# Recognition of FeoA by a designed minibinder

The target is FeoA from Clostridia: MLKLNNVPTGNYVIIDNLLSTGMLRERMLALGLTKGTTIEVVRKGPSGDPTVYNIRGAMIALRSEESSLILVDLKKILYKNNLSSEIRTNII

The starting binder is: SPGGIYVFSKPEAEAVRDFLRAKSPEALRAGAEAALERLARITDPRDRDTFRMLIDFARSQLEALR

Folding the sequences together gives this model.
């Protein structure tokens, strides 16, 4: 189980759960950040923040303080090399 | 927005996607210019802070292209 902020650029992940509470949680749920939703990590900033994500075709930017509250699993369907622990390196 | 969550509008998403996925100098220049145009219109200070690094990145790419 990974926190979303630790997922490298170019990976797809599936939301398992939200650790957020209160108004932040309600906003995340309203944006479609729900269990089973696939997220693409599109591009990390040079210092890691903010990161741009693609969620069902919508693009959202999150900082680590938000993305660390989202638990995910790696999507395993088409990426043989994503079974390794290698980090993608084509970050800005 | 609270907690630094920003949802791109469709025109913003298109511009940012084109910039981030550009594969030629011409596409990179056009994408960076379009992305900056859209992101520069953001006036809310929290939203502007969220995108400062992306804006700075796009500006640096344009500067490198002369």
């Amino acid at each position: 189980m990974l926190k979303l902020n630790n997922v490298p650029t170019g990976n797809y992940v599936i939301i398992d759960n939200l650790l957020s509470t209160g108004m932040l949680r309600e906003r995340m749920l309203a944006l479609g950040l729900t269990k089973g939703t696939t997220i693409e990590v599109v591009r990390k900033g040079p210092s890691g923040d903010p990161t741009v994500y693609n969620i069902r075709g919508a693009m959202i930017a999150l900082r680590s303080e938000e993305s660390s509250l989202i638990l995910v699993d790696l999507k395993k369907i088409l990426y043989k090399n994503n079974l390794s622990s290698e980090i993608r390196t084509n970050i800005i | 927005s609270p907690g630094g969550i920003y949802v791109f509008s469709k025109p913003e998403a298109e511009a940012v996607r084109d910039f981030l996925r550009a594969k030629s100098p011409e596409a990179l220049r056009a994408g960076a210019e379009a992305a900056l145009e859209r992101l520069a219109r953001i006036t809310d200070p929290r939203d502007r802070d969220t995108f400062r690094m992306l804006i700075d990145f796009a500006r640096s790419q344009l500067e490198a292209l002369r």

All structures and effects on binding described here are a model's predictions, plausible but not measured.

## Strand 1 and helix 1

The first step pairs the binder mutations I5->Y and F57->A, and the variant ranks lower than the starting design. In that design, I5 on strand 1 lies against the target's R27, L62 and E66, while F57 on helix 3 has no lasting contact. The variant cannot be placed reliably on FeoA. Tyrosine may be too bulky, or the missing phenyl ring may weaken the binder's fold. The starting design remains the template, the best design so far, on which the next step builds.

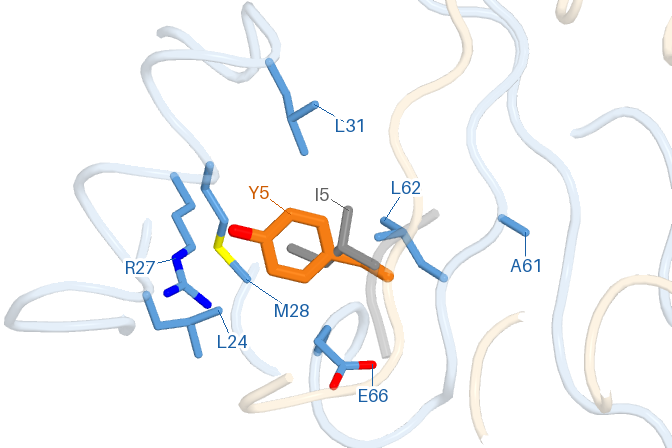
I5->Y, with the old side chain in gray, the new one in orange, and target residues including R27, L31, L62 and E66 in blue. In every panel, a dashed line is a polar contact in that particular model; a bond that most other predictions lack is treated as absent in the text.

Next come R21->Y and A58->V, which bring a large predicted gain. R21, on helix 1, forms a salt bridge with the target's E40. Tyrosine instead hydrogen bonds to the target's E40 and N54 and rests against E40, V42 and M59, suiting a patch that is part polar and part greasy. Nearby, the binder's F19 and A22 pick up contacts with target R43, although some packing on target I60 and P50 is lost. Position 58 has no steady partner before or after, so Y21 is the likelier source of the gain, though this step does not isolate it. Both mutations enter the template.

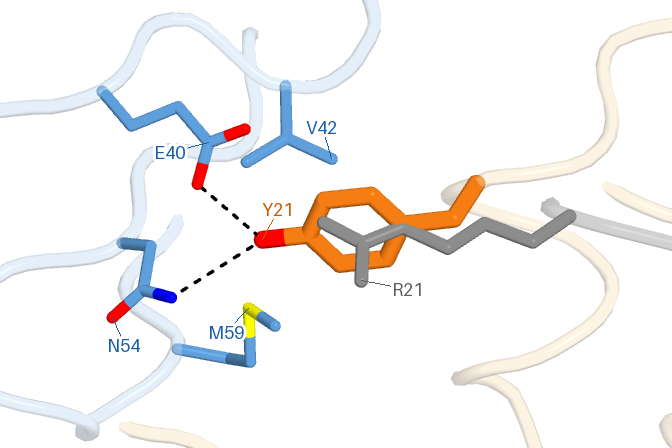
R21->Y beside target residues E40, V42, N54 and M59.

With I5->V and F19->W, the binder is far less likely to bind, by the model. In the template, I5 touches the target's R27, L31 and L62, and F19 holds target R43 through both packing and a backbone hydrogen bond. Valine might underfill the first site or tryptophan crowd the second, but no dependable complex emerges to tell these apart. Neither is kept.

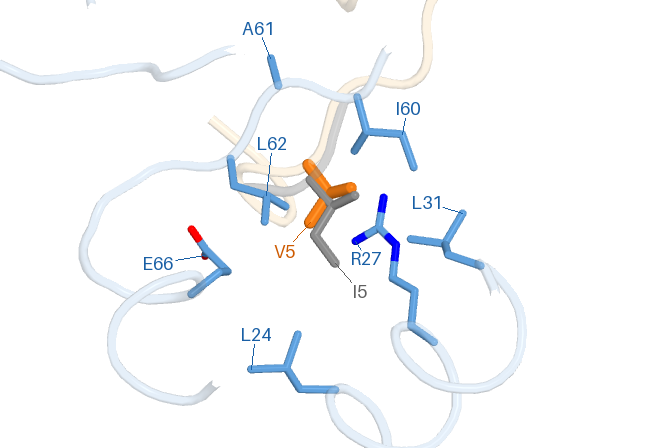
I5->V among target residues including R27, L31 and L62.

Combining F8->M with L20->F is predicted to diminish binding sharply, and the template stands. F8, in the loop after strand 1, covers the target's V52 and M59 and pairs with the M59 backbone. L20 meets target R43 and the same V52. Altering both side chains may spoil their shared hydrophobic fit, although the variant's position is too uncertain to show how.

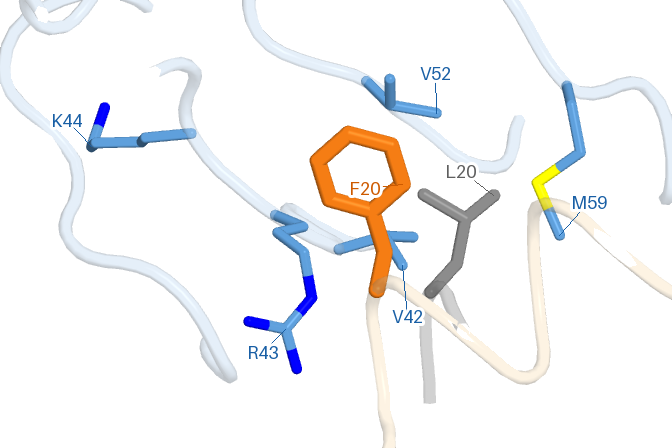
L20->F, with the variant laid onto the earlier design's pose, near target residues V42, R43, K44, V52 and M59.

Y21->F, made alone, gives a large predicted loss. The ring still lies on the target's V42 and M59, but the hydrogen bonds to E40 and N54 disappear, along with the packing against E40. Since only a hydroxyl has been removed, its polar contacts appear central to this position's value. Y21 stays.

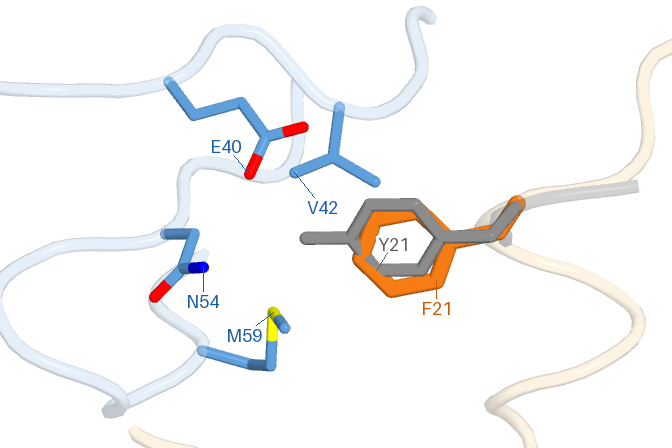
Y21->F with target residues E40, V42, N54 and M59.

## Around the target's R43 and P46

S60->A is predicted to boost binding. Serine on helix 3 only grazes the target's P46, whereas alanine settles against it, and the binder's F8 adds a contact with target A61. A methyl group plausibly suits the nonpolar proline ring better than a hydroxyl does, and alanine also favors helices. A60 is carried forward.

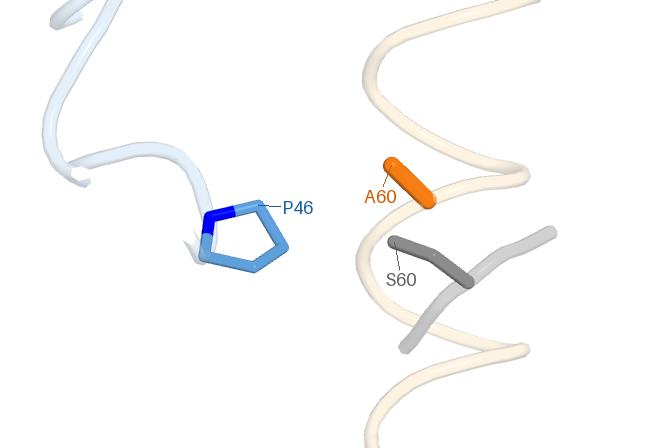
S60->A next to target residue P46.

The following step, L28->Y on helix 2, ranks far lower and is dropped. Both side chains touch the target's R43, but with tyrosine the backbone hydrogen bonds from binder F19 and A22 to that arginine are lost, as is the contact of binder F57 with target K44. The larger ring may disturb the arrangement around R43.

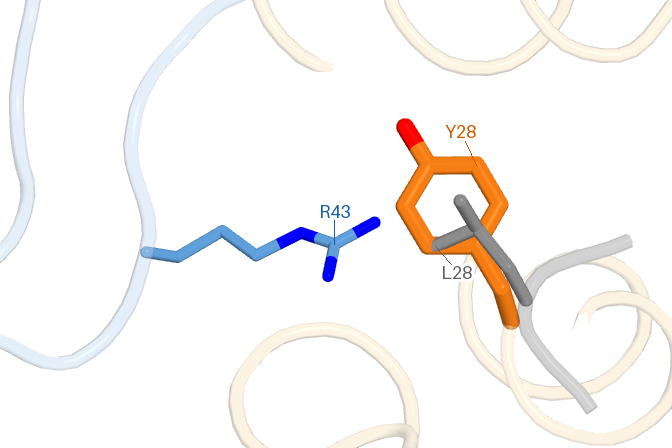
L28->Y next to target residue R43.

Together, L20->Y and A64->L are predicted to destabilize the complex severely, so neither is retained. In the template, L20 sits against the target's V52 and M59, and A64 against its P46. The model finds no convincing placement for the variant. An aromatic residue at position 20 again accompanies a loss, which suggests limited room, but each time a second mutation could be responsible.

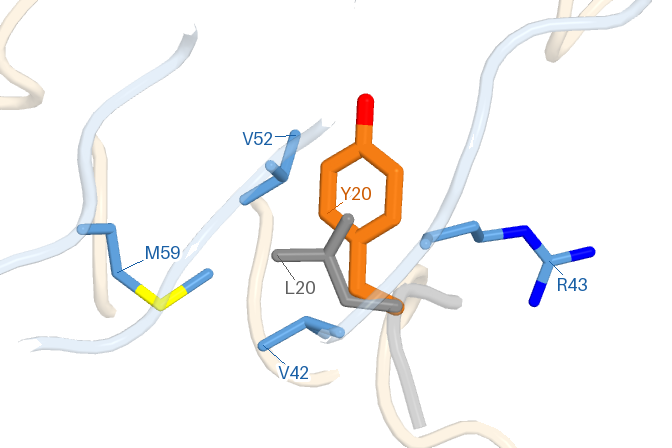
L20->Y among target residues V42, R43, V52 and M59.

## Helix 3 and the edges of the interface

F51->H makes the binder more likely to bind, by the model, and joins the template. Neither the outgoing phenylalanine nor the histidine has a steady contact with FeoA. The changes appear elsewhere: binder P2 and G4 gain backbone hydrogen bonds to target R27 and R63, respectively, and binder F8 regains its packing on target I60. The effect seems indirect, and contacts at position 51 do not explain it.

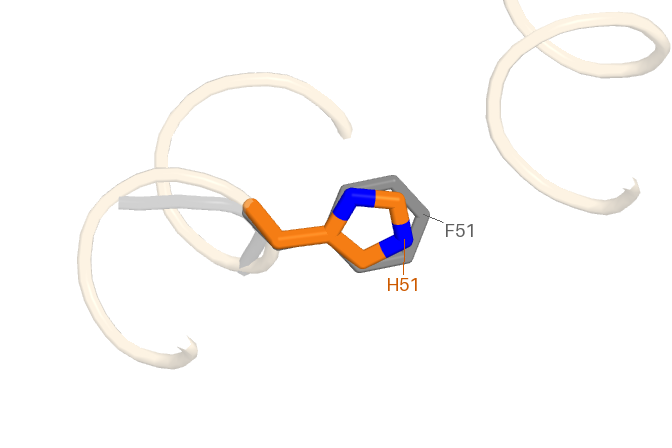
F51->H, with no target residue near enough to be drawn.

The pair F19->V and Q61->S leaves predicted binding about unchanged. Valine preserves the backbone hydrogen bond to the target's R43 but gives up the packing, and serine hardly reaches the target's P46, where glutamine rests. Other contacts also lapse, including the hydrogen bond from binder Y21 to target N54. The side chains of F19 and Q61 thus seem dispensable, but without a gain the template keeps them.

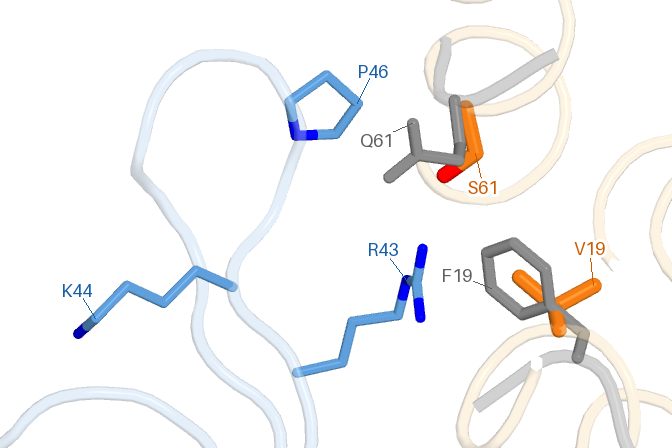
Q61->S and F19->V near target residues R43, K44 and P46.

In the binder's N-terminal loop, G4->R ranks about level with the template and is not adopted. Glycine's backbone pairing with target R63 gives way to a backbone hydrogen bond with target E66. Binder P2 releases target R27, while binder I5 extends its packing to target L24 and I60. The loop appears to trade comparable contacts, with no salt bridge from the new charge.

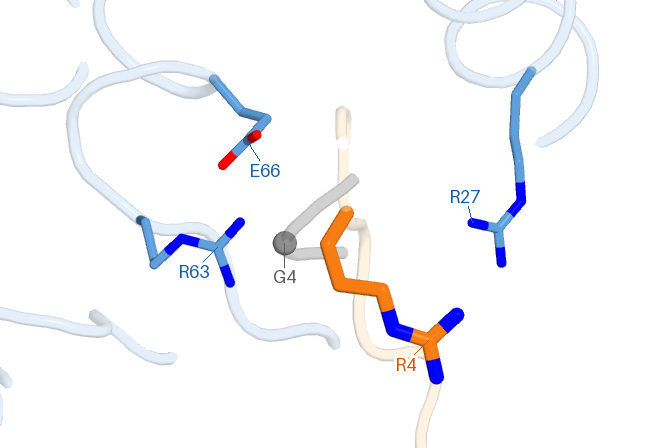
G4->R with target residues R27, R63 and E66.

## The patch at the target's V52 and M59

L20->R produces a large predicted loss and is discarded. Leucine lies against the target's R43, V52 and M59. Arginine retains M59 and the backbone hydrogen bond to R43, but otherwise shifts its packing to V42. Binder F8 also loses target V52, and binder Y21 loses target N54 and M59, which new contacts elsewhere evidently fail to offset. A long, positive side chain is probably ill suited to a nonpolar patch beside the target's own arginine.

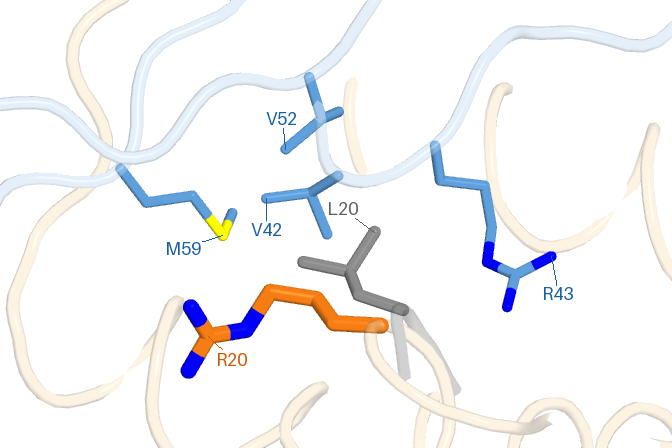
L20->R among target residues V42, R43, V52 and M59.

The model expects F8->W to diminish binding. Tryptophan maintains the backbone pairing with the target's M59 and still touches V52 and A61, but lacks phenylalanine's packing on M59 and I60. Hydrogen bonds from binder G4 to target R63 and from binder Y21 to target N54 also go. The larger ring seems to fit this surface less closely, and F8 remains.

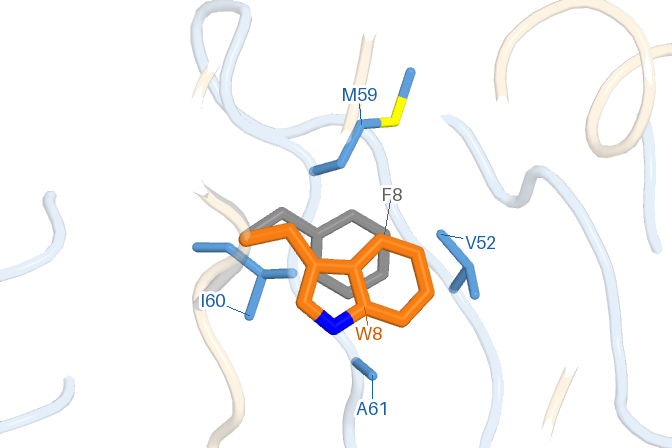
F8->W against target residues V52, M59, I60 and A61.

Making L20->T and Q61->F together yields neither a clear predicted gain nor a loss. Threonine keeps the backbone hydrogen bond to target R43 and the contact with M59, but no longer packs against R43 or V52. Phenylalanine spreads across the target's R43, G45 and P46, where glutamine meets only P46. One change may compensate for the other, or both may be mild. The template is unchanged.

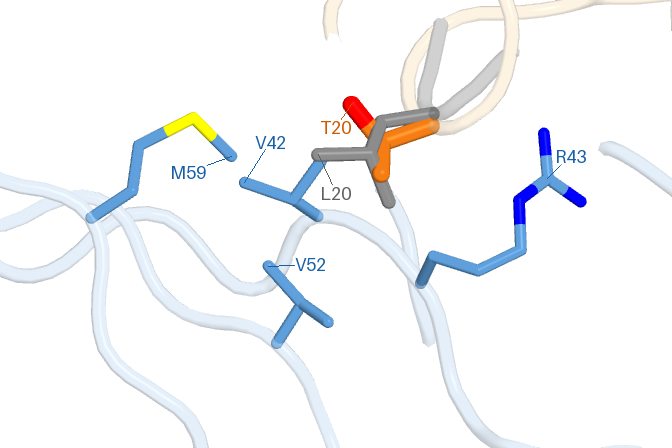
L20->T among target residues V42, R43, V52 and M59.

## The binder's N-terminal segment and helix 2

G4->A has essentially no predicted effect and is left out. As with arginine, the backbone bond moves from target R63 to E66, and binder P2 lets go of target R27. Binder G3 also bonds to that glutamate, and binder I5 reaches target L24. Such similar behavior from very different side chains suggests an adaptable loop.

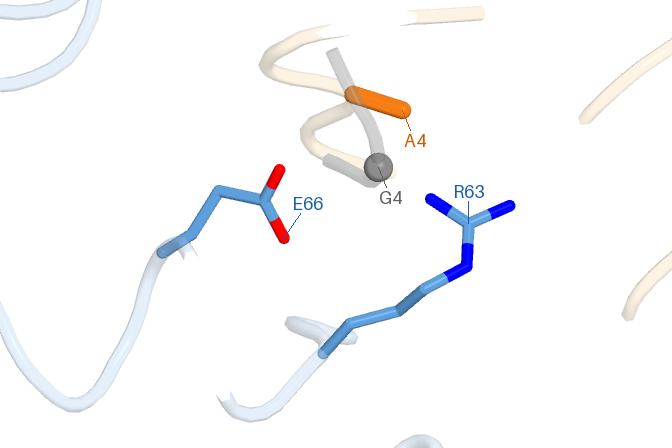
G4->A with target residues R63 and E66.

The combination of I5->L and L28->Y ranks lower, and neither is adopted. Leucine touches the same target residues as isoleucine: R27, L31 and L62. Y28 presses on target R43, which L28 only brushes in this template, and binder Q61 gains a hydrogen bond to the backbone of target K44. The earlier loss with L28->Y alone makes it the likelier cause. Here, however, the backbone bonds to R43 survive, so their rupture cannot explain both results, and the contacts leave this loss unexplained.

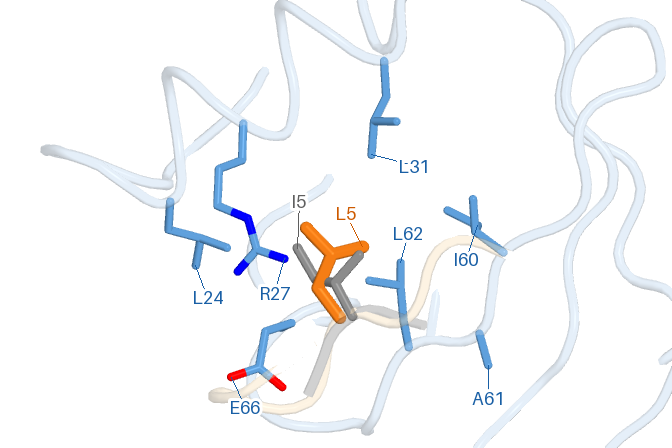
I5->L among target residues including R27, L31 and L62.

## The interface as a whole

The best design overall carries R21->Y, F51->H, A58->V and S60->A. It ranks far higher than the start and has a confidently predicted interface.

Its sequence is: SPGGIYVFSKPEAEAVRDFLYAKSPEALRAGAEAALERLARITDPRDRDTHRMLIDFVRAQLEALR

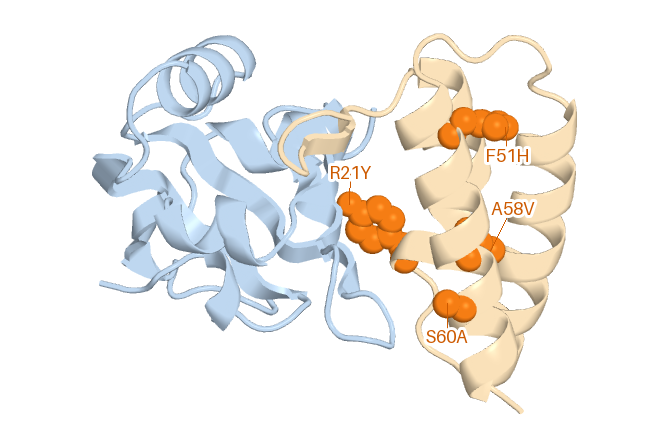
The final complex, with the target in pale blue, the binder in pale orange, and side chains that differ from the start as orange spheres.

The predictions favor a binder that pairs its backbone, through Y6 and F8, with the target strand bearing M59 and A61, and covers the neighboring surface with closely fitted nonpolar side chains. Phenylalanine is preferred to tryptophan at binder position 8. Isoleucine at 5 and leucine at 20 are never bettered, though most alternatives there come with a second mutation. Position 21 calls for tyrosine, with its ring on the target's V42 and M59 and its hydroxyl near E40 and N54.

The favored arrangement also holds target R43 with the backbone of binder residues 19, 20 and 22, lays binder F57 over the target's R43 to G45, P50 and V52, and faces target P46 with alanine rather than serine at position 60. Histidine is favored over phenylalanine at 51 without a steady contact, while positions 4, 19 and 61 tolerate some change. The predictions argue against removing the hydroxyl at 21, placing arginine at 20 or placing tyrosine at 28, and less certainly against aromatic residues at 5 and 20.